# Substitutions in a minibinder directed at Treponema Cmr5

An aspartate set in a loop, beside an acidic helical surface with an exposed isoleucine and leucine, distinguishes this site on Cmr5, a CRISPR type III-B/RAMP module-associated protein from Treponema. The binder is a 76-residue helical miniprotein. All structures and binding outcomes described here are computed rather than measured.

Target sequence: MNTSINKASRNKMLALIHLQKNKAKITDEQYIGILLDHAGVDSASKIENIKQFKSVIDALNKILIAQGKAPLGSSQNFTPQSQRFLNAVRAKANAVLGNHSKNRLQGYLNKMGKSCLEDCSMRELRRVMGFLSIIEKKY

Starting binder sequence: SLANMSPIERIKEIIRRILERPMFTIVKMLVVLRKEKKRLKKQGKAGSPVGRAVEGAIETLVREYQVLNRQRNALD

Predicted complex (target, then binder):
Amino acid sequence: MNTSINKASRNKMLALIHLQKNKAKITDEQYIGILLDHAGVDSASKIENIKQFKSVIDALNKILIAQGKAPLGSSQNFTPQSQRFLNAVRAKANAVLGNHSKNRLQGYLNKMGKSCLEDCSMRELRRVMGFLSIIEKKY
Amino acid sequence: SLANMSPIERIKEIIRRILERPMFTIVKMLVVLRKEKKRLKKQGKAGSPVGRAVEGAIETLVREYQVLNRQRNALD
Repeated sequence: MNTSINKASRNKMLALIHLQKNKAKITDEQYIGILLDHAGVDSASKIENIKQFKSVIDALNKILIAQGKAPLGSSQNFTPQSQRFLNAVRAKANAVLGNHSKNRLQGYLNKMGKSCLEDCSMRELRRVMGFLSIIEKKY
Repeated sequence: SLANMSPIERIKEIIRRILERPMFTIVKMLVVLRKEKKRLKKQGKAGSPVGRAVEGAIETLVREYQVLNRQRNALD
């Protein structure tokens, strides 16, 4: 099973954790305790796999919810299933892009306000997959 | 509370509290060491003897926390 995290997705999860920490205004002790309990690390930069990221993100969202604040992000975007789906979309884009579709994919992403596939939510990735399927069938 | 627990659950909760005391102490030490690591990095001293000693202490304390956490999780 492929549990690897691509660099762009990793950077987004790290940024999310930093935003959650700042919004929750928790102490350094509370934050490091969460990292140790849920990921076995002393720094978010040392988190290596999606399971660890999901556990930390979920814990910080529970704190935000307990404070009456809206949660930030969704850990479901970082499940093994969502990573497999991103890889499948990336593979299909690679296959289709060799058919003069590269500029059209980027145009579609730009219309969604996204610079790359790694920035997309699961819903946005489903839209990209549909778009790629349309391109593939027409040509 | 302990009063609402079976005898076995009471023993597990006592052991959990015994484990959590050193775990919290480790977290406090890690907060201090991480601040010192950041300070040394800003001074360009992360690779110095003191920088390596701070990083080694962090790694040791993280391992000790993990052992205690595994023992705590085994109670469940």

Initially, binder helix 1 lays Val27, Leu30 and Val31 across target Asp28, Glu29, Ile32 and Leu36, while its Arg34 pairs with the target's loop aspartate, Asp42. Binder helix 2 reaches target Leu36, Asp37, Gly40, Asp42 and Lys46. All substitutions are in the binder. Each mutant is built on and compared with the baseline, the best design up to that point.

## The helix 1 face

For V27I, K28Y and V32A together, the predicted binding outlook is positive. Binder Val27 rests against target Glu29 and Ile32, whereas the larger isoleucine meets Glu29 and Gly33, possibly filling space left open by the glycine. Binder position 28 only grazes target Glu29 as either lysine or tyrosine, binder position 32 has no steady partner, and binder Leu30 loses contact with target Ile32. No single substitution can be credited, and all three are carried forward.

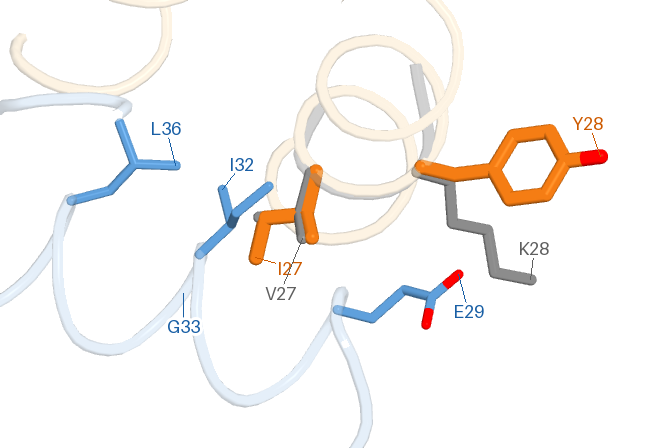
V27I and K28Y near target Glu29, Ile32, Gly33 and Leu36, with old side chains in gray, new ones in orange and target residues in blue. The close-ups each come from a single predicted structure, whose polar contacts are dashed; the discussion ignores those that don't recur across predictions.

Per the model, combining P22K, Y28K and R34L severely impairs recognition of the target. No reliable bound arrangement emerges. In the baseline, binder Arg34 lies against target Ile32, Asp42 and Ser43, forming both a salt bridge and a backbone hydrogen bond with Asp42. A leucine side chain can supply neither bond. This is a plausible cause, although the changes at binder Pro22 and Tyr28, which have little or no target contact, may contribute.

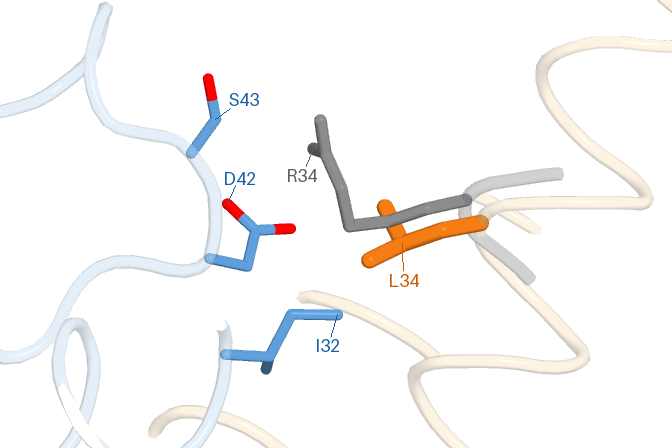
R34L with target Ile32, Asp42 and Ser43.

## Helix 2 and the central hydrophobic patch

The R72W substitution greatly boosts predicted affinity. Binder Arg72 forms a salt bridge with target Asp37, while the tryptophan has no persistent target contact, so the contacts do not explain the gain. That salt bridge is evidently dispensable in the model, and Trp72 joins the baseline.

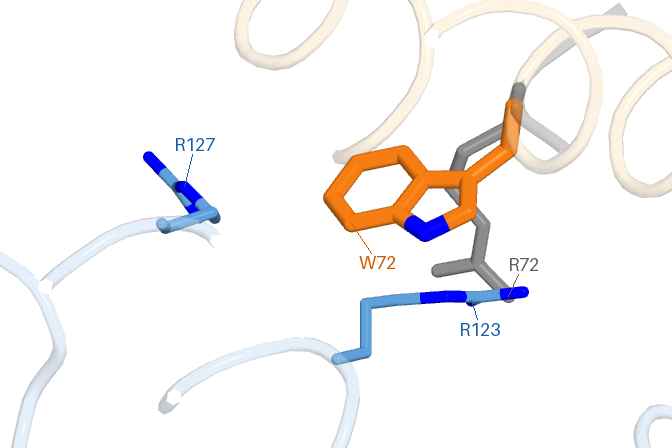
R72W with target Arg123 and Arg127, the old binder superimposed on the new pose.

Following N4H, I27R and V62I, modelled binding is sharply reduced. Binder Arg27 keeps the isoleucine's contacts with target Glu29 and Gly33, reaches Ile32 and adds a salt bridge to Glu29. However, the binder shifts and its Tyr28 parts from target Glu29. Binder Ile62 touches target Leu36 and Asp42 as valine does, and binder position 4 stays unengaged. A long, charged residue may fit poorly at position 27, but this mutant does not isolate it.

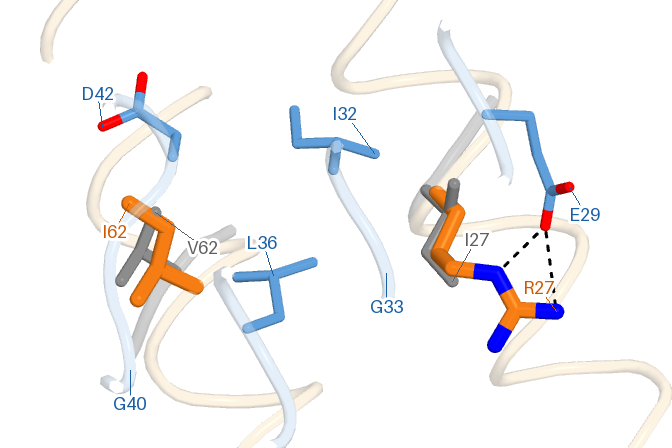
I27R and V62I with target Glu29, Ile32, Gly33, Leu36, Gly40 and Asp42.

## The periphery and the Asp42 loop

If A3Q is applied to the binder, binding is expected to stay about level. Neither alanine nor glutamine at this N-terminal loop position engages the target steadily, which is consistent with the result. The baseline keeps Ala3.

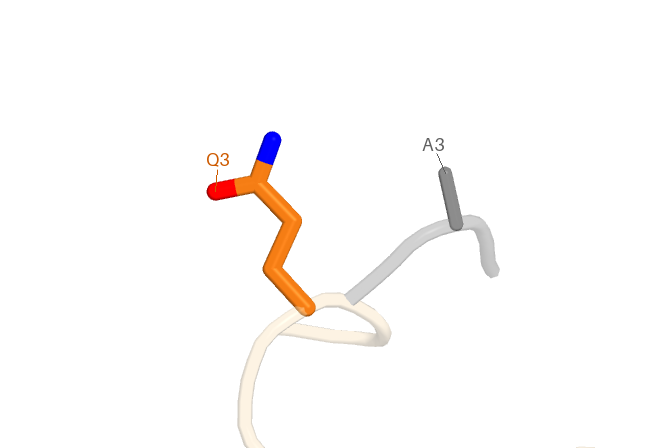
A3Q with the old binder superimposed on the new pose and no target residue near enough to draw.

The computed outlook for N73E is strongly negative. This helix 2 position has no lasting target contact before or after, yet the binder settles differently. Added negative charge may be unwelcome near an acidic site, although no direct contact accounts for the loss.

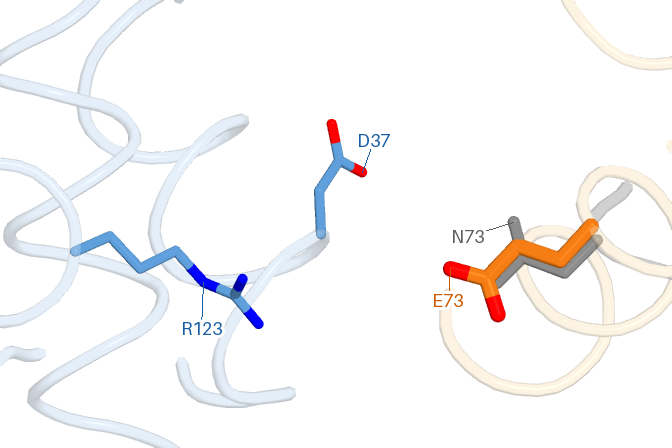
N73E with target Asp37 and Arg123.

According to the model, S1D probably leaves recognition intact. The binder's first residue has no steady partner as serine or aspartate, so extra negative charge appears tolerable at this end of the chain. The substitution is not retained.

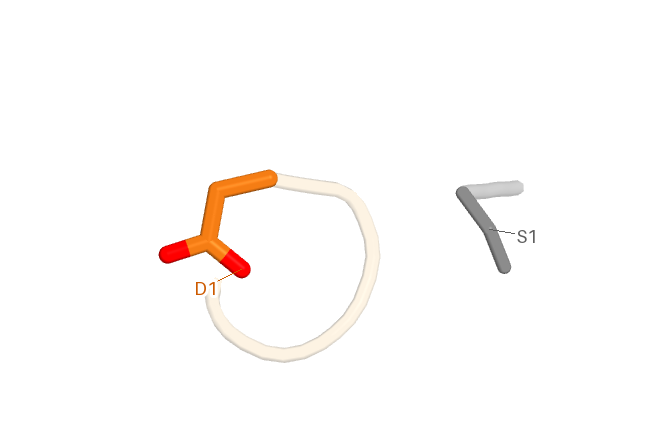
S1D with the old binder overlaid on the new pose and no target residue within drawing range.

Together, M23Q, I58R and N73Y heavily compromise predicted affinity. Binder Ile58 leans on target Asp42; arginine forms a salt bridge there but also approaches the like charge of target Lys46. The pose moves, bringing binder Leu30 against target Asp42 and separating binder Val31 from target Ile32. Binder Arg34 loses its close fit and backbone hydrogen bond with target Asp42. Binder positions 23 and 73 make no steady contact in either design, and the loss cannot be assigned to one substitution.

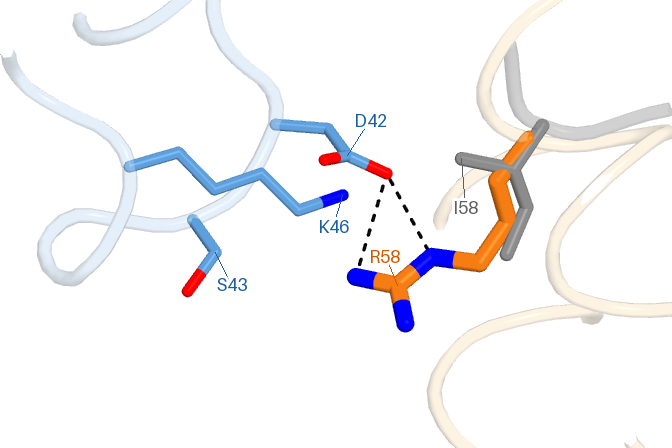
I58R in the triple mutant, with target Asp42, Ser43 and Lys46.

After E9V, predicted binding is greatly reduced, and the binder can no longer be placed with confidence. Its Glu9, in helix 1, has no stable target contact, so the interface offers no explanation. Valine favors helices less than glutamate does, which makes an effect on the binder's own fold one possibility.

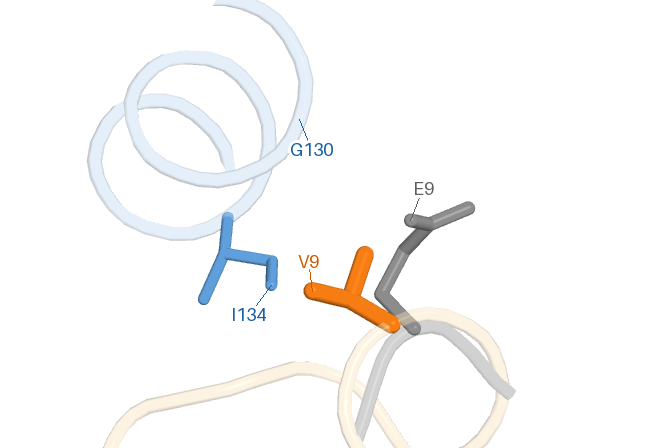
E9V superimposed on the earlier design's pose, with target Gly130 and Ile134.

If I58R is applied alone, binding is predicted to stay roughly flat. The arginine again exchanges nonpolar contact with target Asp42 for a salt bridge, close to target Lys46. In the shifted pose, binder Leu30 meets target Asp42, while binder Arg34 gives up its salt bridge, hydrogen bond and packing there. One arginine may be standing in for the other. The baseline is unchanged, and the triple mutant's loss appears to require M23Q, N73Y or both, perhaps in combination with I58R.

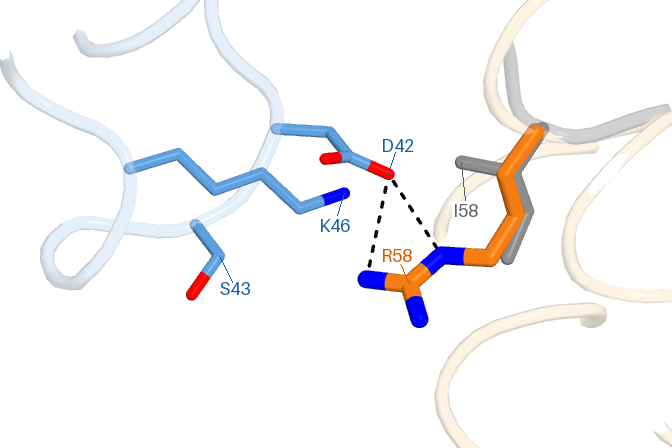
I58R alone, with target Asp42, Ser43 and Lys46.

For S1L, the modelled outlook is neutral. The pose moves somewhat, but leucine, like serine, finds no regular partner on the target. Position 1 thus appears indifferent to polar, acidic or hydrophobic character, and the baseline keeps serine.

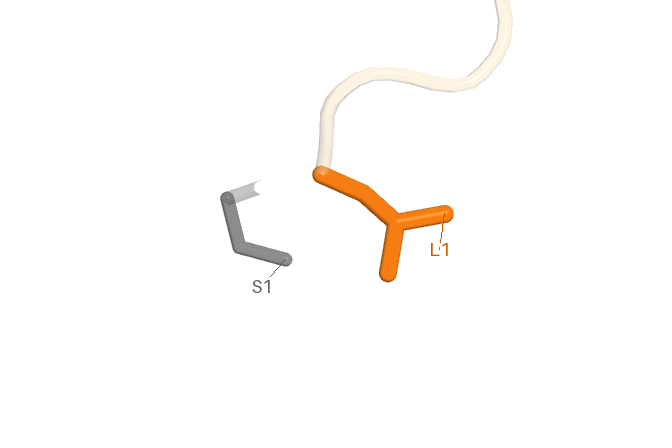
S1L with the old binder laid over the new pose and no target residue close enough to show.

In the model, E9Q, R34G and D76N together severely impair recognition, leaving no trustworthy pose. Glycine removes the side chain through which binder Arg34 holds target Asp42 and touches Ser43, and it may also loosen helix 1. Binder Glu9 and Asp76 have no steady target contacts. Loss of the arginine is a likely contributor, but the sensitivity of position 9 to valine means E9Q cannot be dismissed.

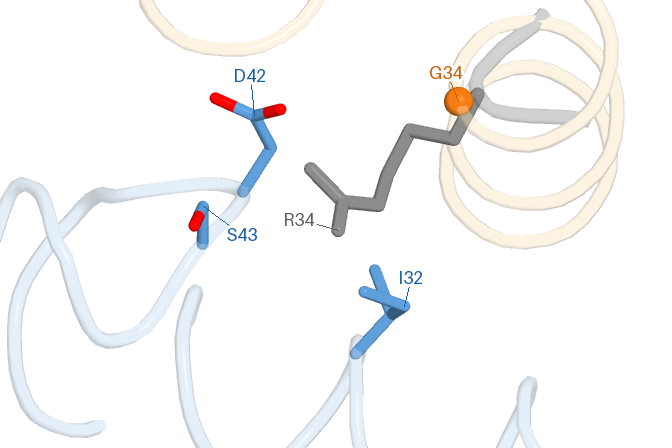
R34G superimposed on the earlier design's pose, with target Ile32, Asp42 and Ser43.

## The acidic helical surface and the Lys46 edge

The M23K substitution boosts computed affinity. Methionine at this helix 1 position has no steady contact, whereas lysine brushes target Asp37, and binder Asn69 gains a hydrogen bond to the same aspartate. The benefit may come from a better charge match with the acidic surface, from the new bond, or from both. Lys23 is carried forward.

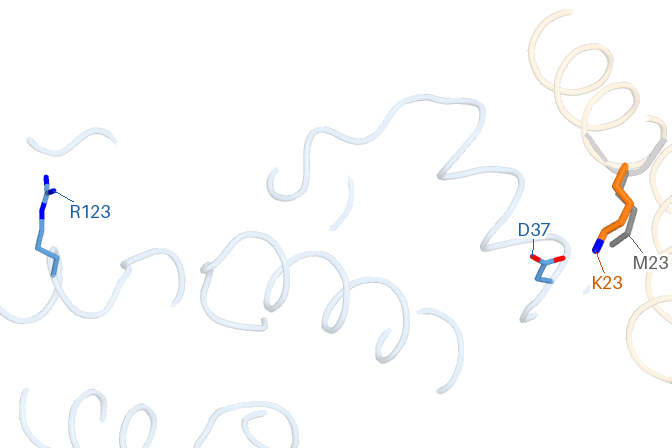
M23K with target Asp37 and Arg123.

Following V31L, E55S and I58E, predicted binding is essentially unaltered. Binder Leu31 covers target Asp28, Glu29 and Ile32 as valine does. The salt bridge to target Lys46 passes from binder position 55 to Glu58, which also sits against the like charge of target Asp42. Binder Leu30 moves from target Ile32 to Asp42, and binder Arg34 loses its packing and salt bridge with that aspartate. These changes may offset one another or may each be small; none is retained.

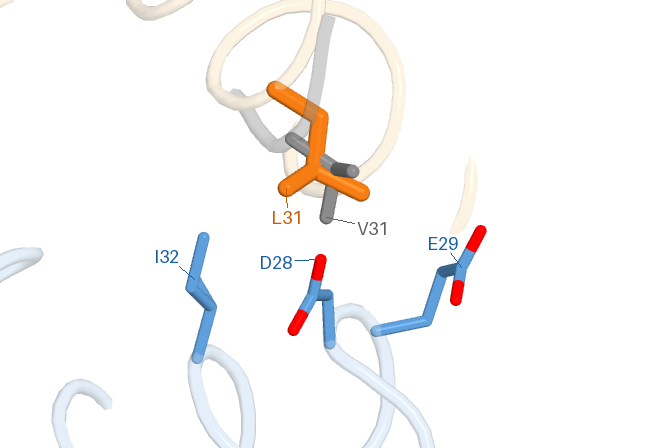
V31L with target Asp28, Glu29 and Ile32.

If I27H is introduced, binding is expected to fall steeply. Histidine keeps the contacts with target Glu29 and Gly33 and hydrogen-bonds to their backbones, while binder Gln66 and Asn69 gain bonds to the target backbone at Gly40 and Asp37, respectively. Along helix 1, however, binder Tyr28 leaves target Glu29, binder Leu30 leaves target Ile32, and binder Val31 leaves target Asp28. The polar ring appears to disturb a close fit that the added hydrogen bonds cannot replace.

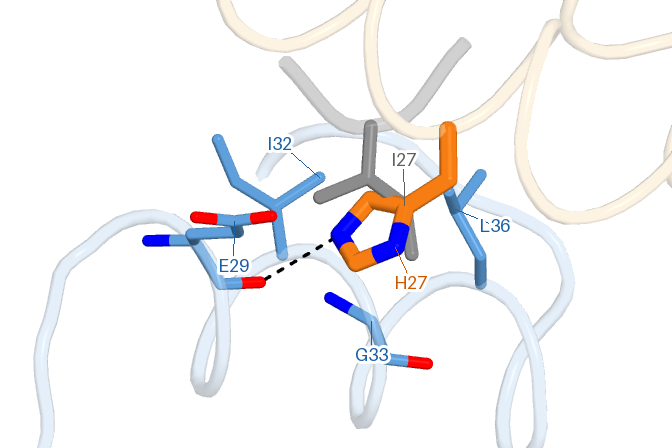
I27H with target Glu29, Ile32, Gly33 and Leu36.

The predicted outlook for E55T is neutral. Threonine forfeits the salt bridge between binder Glu55 and target Lys46 and gains no contact in return. The pair seems to contribute little, as is common for salt bridges exposed to water. The baseline keeps Glu55.

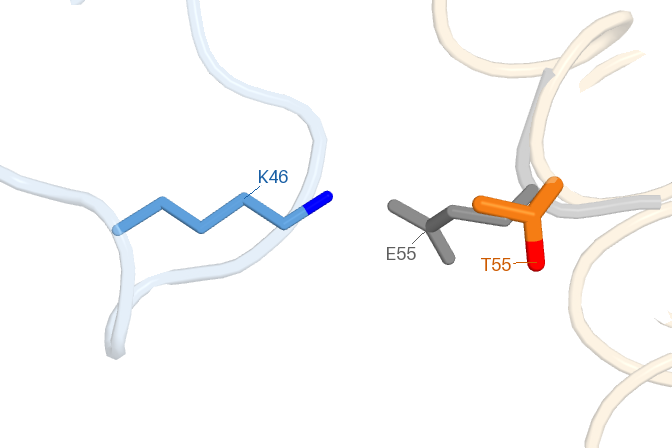
E55T with target Lys46.

## Contacts around Leu36 and Asp37

Per the model, N69L probably leaves recognition intact. Binder Asn69 hydrogen-bonds to target Asp37, whereas leucine simply rests against it. The bond therefore appears replaceable, which argues against it as the sole source of the M23K gain. Asn69 remains in the baseline.

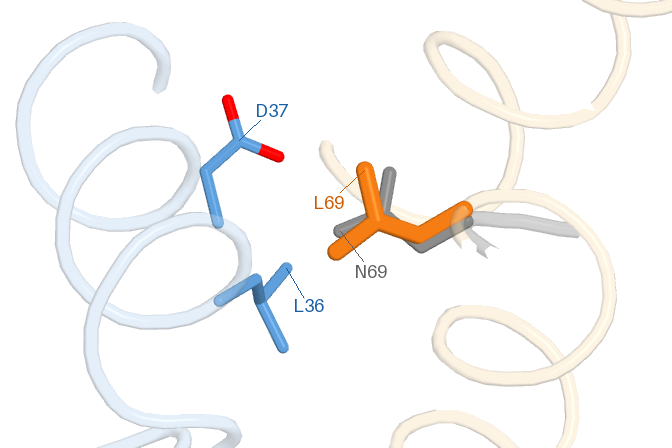
N69L with target Leu36 and Asp37.

The Y65S substitution compromises predicted affinity. Binder Tyr65 spans target Leu36 and Asp37 and hydrogen-bonds to the latter, while serine reaches only Leu36. Binder Val62 also loses target Leu36, and binder Arg34 loses target Ile32 and Ser43. Binder Lys23 gains a salt bridge to target Asp37, and binder Gln66 and Asn69 bond to the target backbone at Gly40 and Leu36, respectively. These polar gains apparently do not make up for the tyrosine's bulk and reach.

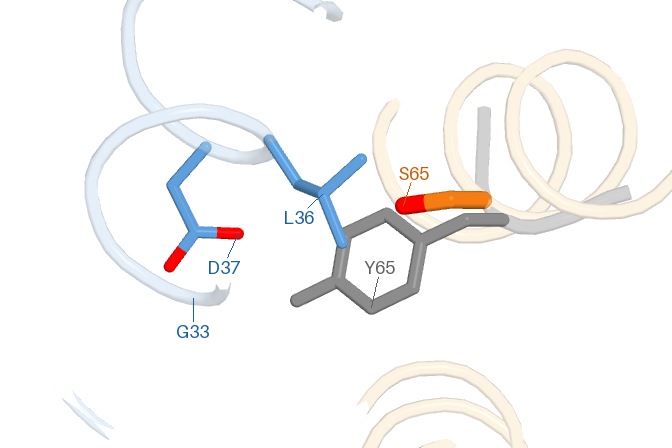
Y65S with target Gly33, Leu36 and Asp37.

Following K23R, R34N and Y65V, modelled binding is drastically reduced, and no dependable complex is obtained. K23R preserves the positive charge near target Asp37. Asparagine, however, lacks the length and charge that binder Arg34 presents to target Asp42, and valine lacks the ring and hydroxyl that binder Tyr65 presents to target Leu36 and Asp37. Weakening the contacts of both helices at once is a reasonable explanation, although the individual effects are unresolved.

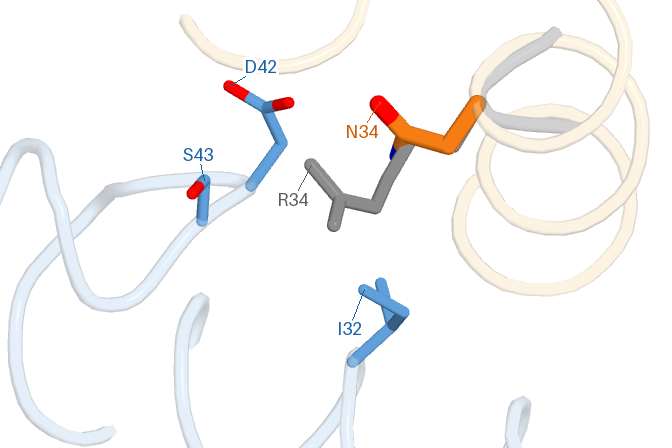
R34N superimposed on the earlier design's pose, with target Ile32, Asp42 and Ser43.

## The interface as a whole

The best design carries M23K, V27I, K28Y, V32A and R72W. It is predicted to bind far better than the starting design, and its interface is modelled with confidence.

Final binder sequence: SLANMSPIERIKEIIRRILERPKFTIIYMLVALRKEKKRLKKQGKAGSPVGRAVEGAIETLVREYQVLNRQWNALD

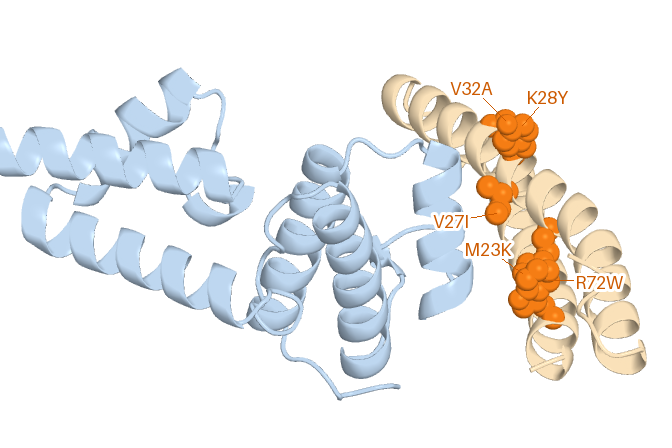
The final complex, with the target in pale blue, the binder in pale orange and side chains that differ from the start as orange spheres.

The predictions favor a closely fitting nonpolar face against the target surface from Asp28 to Leu36, supplied by binder Ile27, Leu30, Val31 and Val62, with Tyr28 alongside. Binder position 27 appears to suit a branched aliphatic residue: histidine fares much worse, as does a mutant containing arginine, despite their added polar bonds. At binder position 65, tyrosine is favored for covering target Leu36 while bonding to Asp37. At binder position 34, the predictions favor arginine facing target Asp42. Every mutant lacking it loses a reliable pose, although each carries other substitutions and the salt bridge itself can lapse without evident cost.

At the binder's margins, the predictions favor Lys23, plausibly for its charge, and Trp72, for reasons the contacts do not reveal. Binder positions 1, 3, 55, 58 and 69 tolerate the single substitutions examined. They disfavor valine in place of binder Glu9, glutamate at binder position 73, and substitutions at positions 27 and 65 that gain hydrogen bonds or salt bridges at the expense of close packing.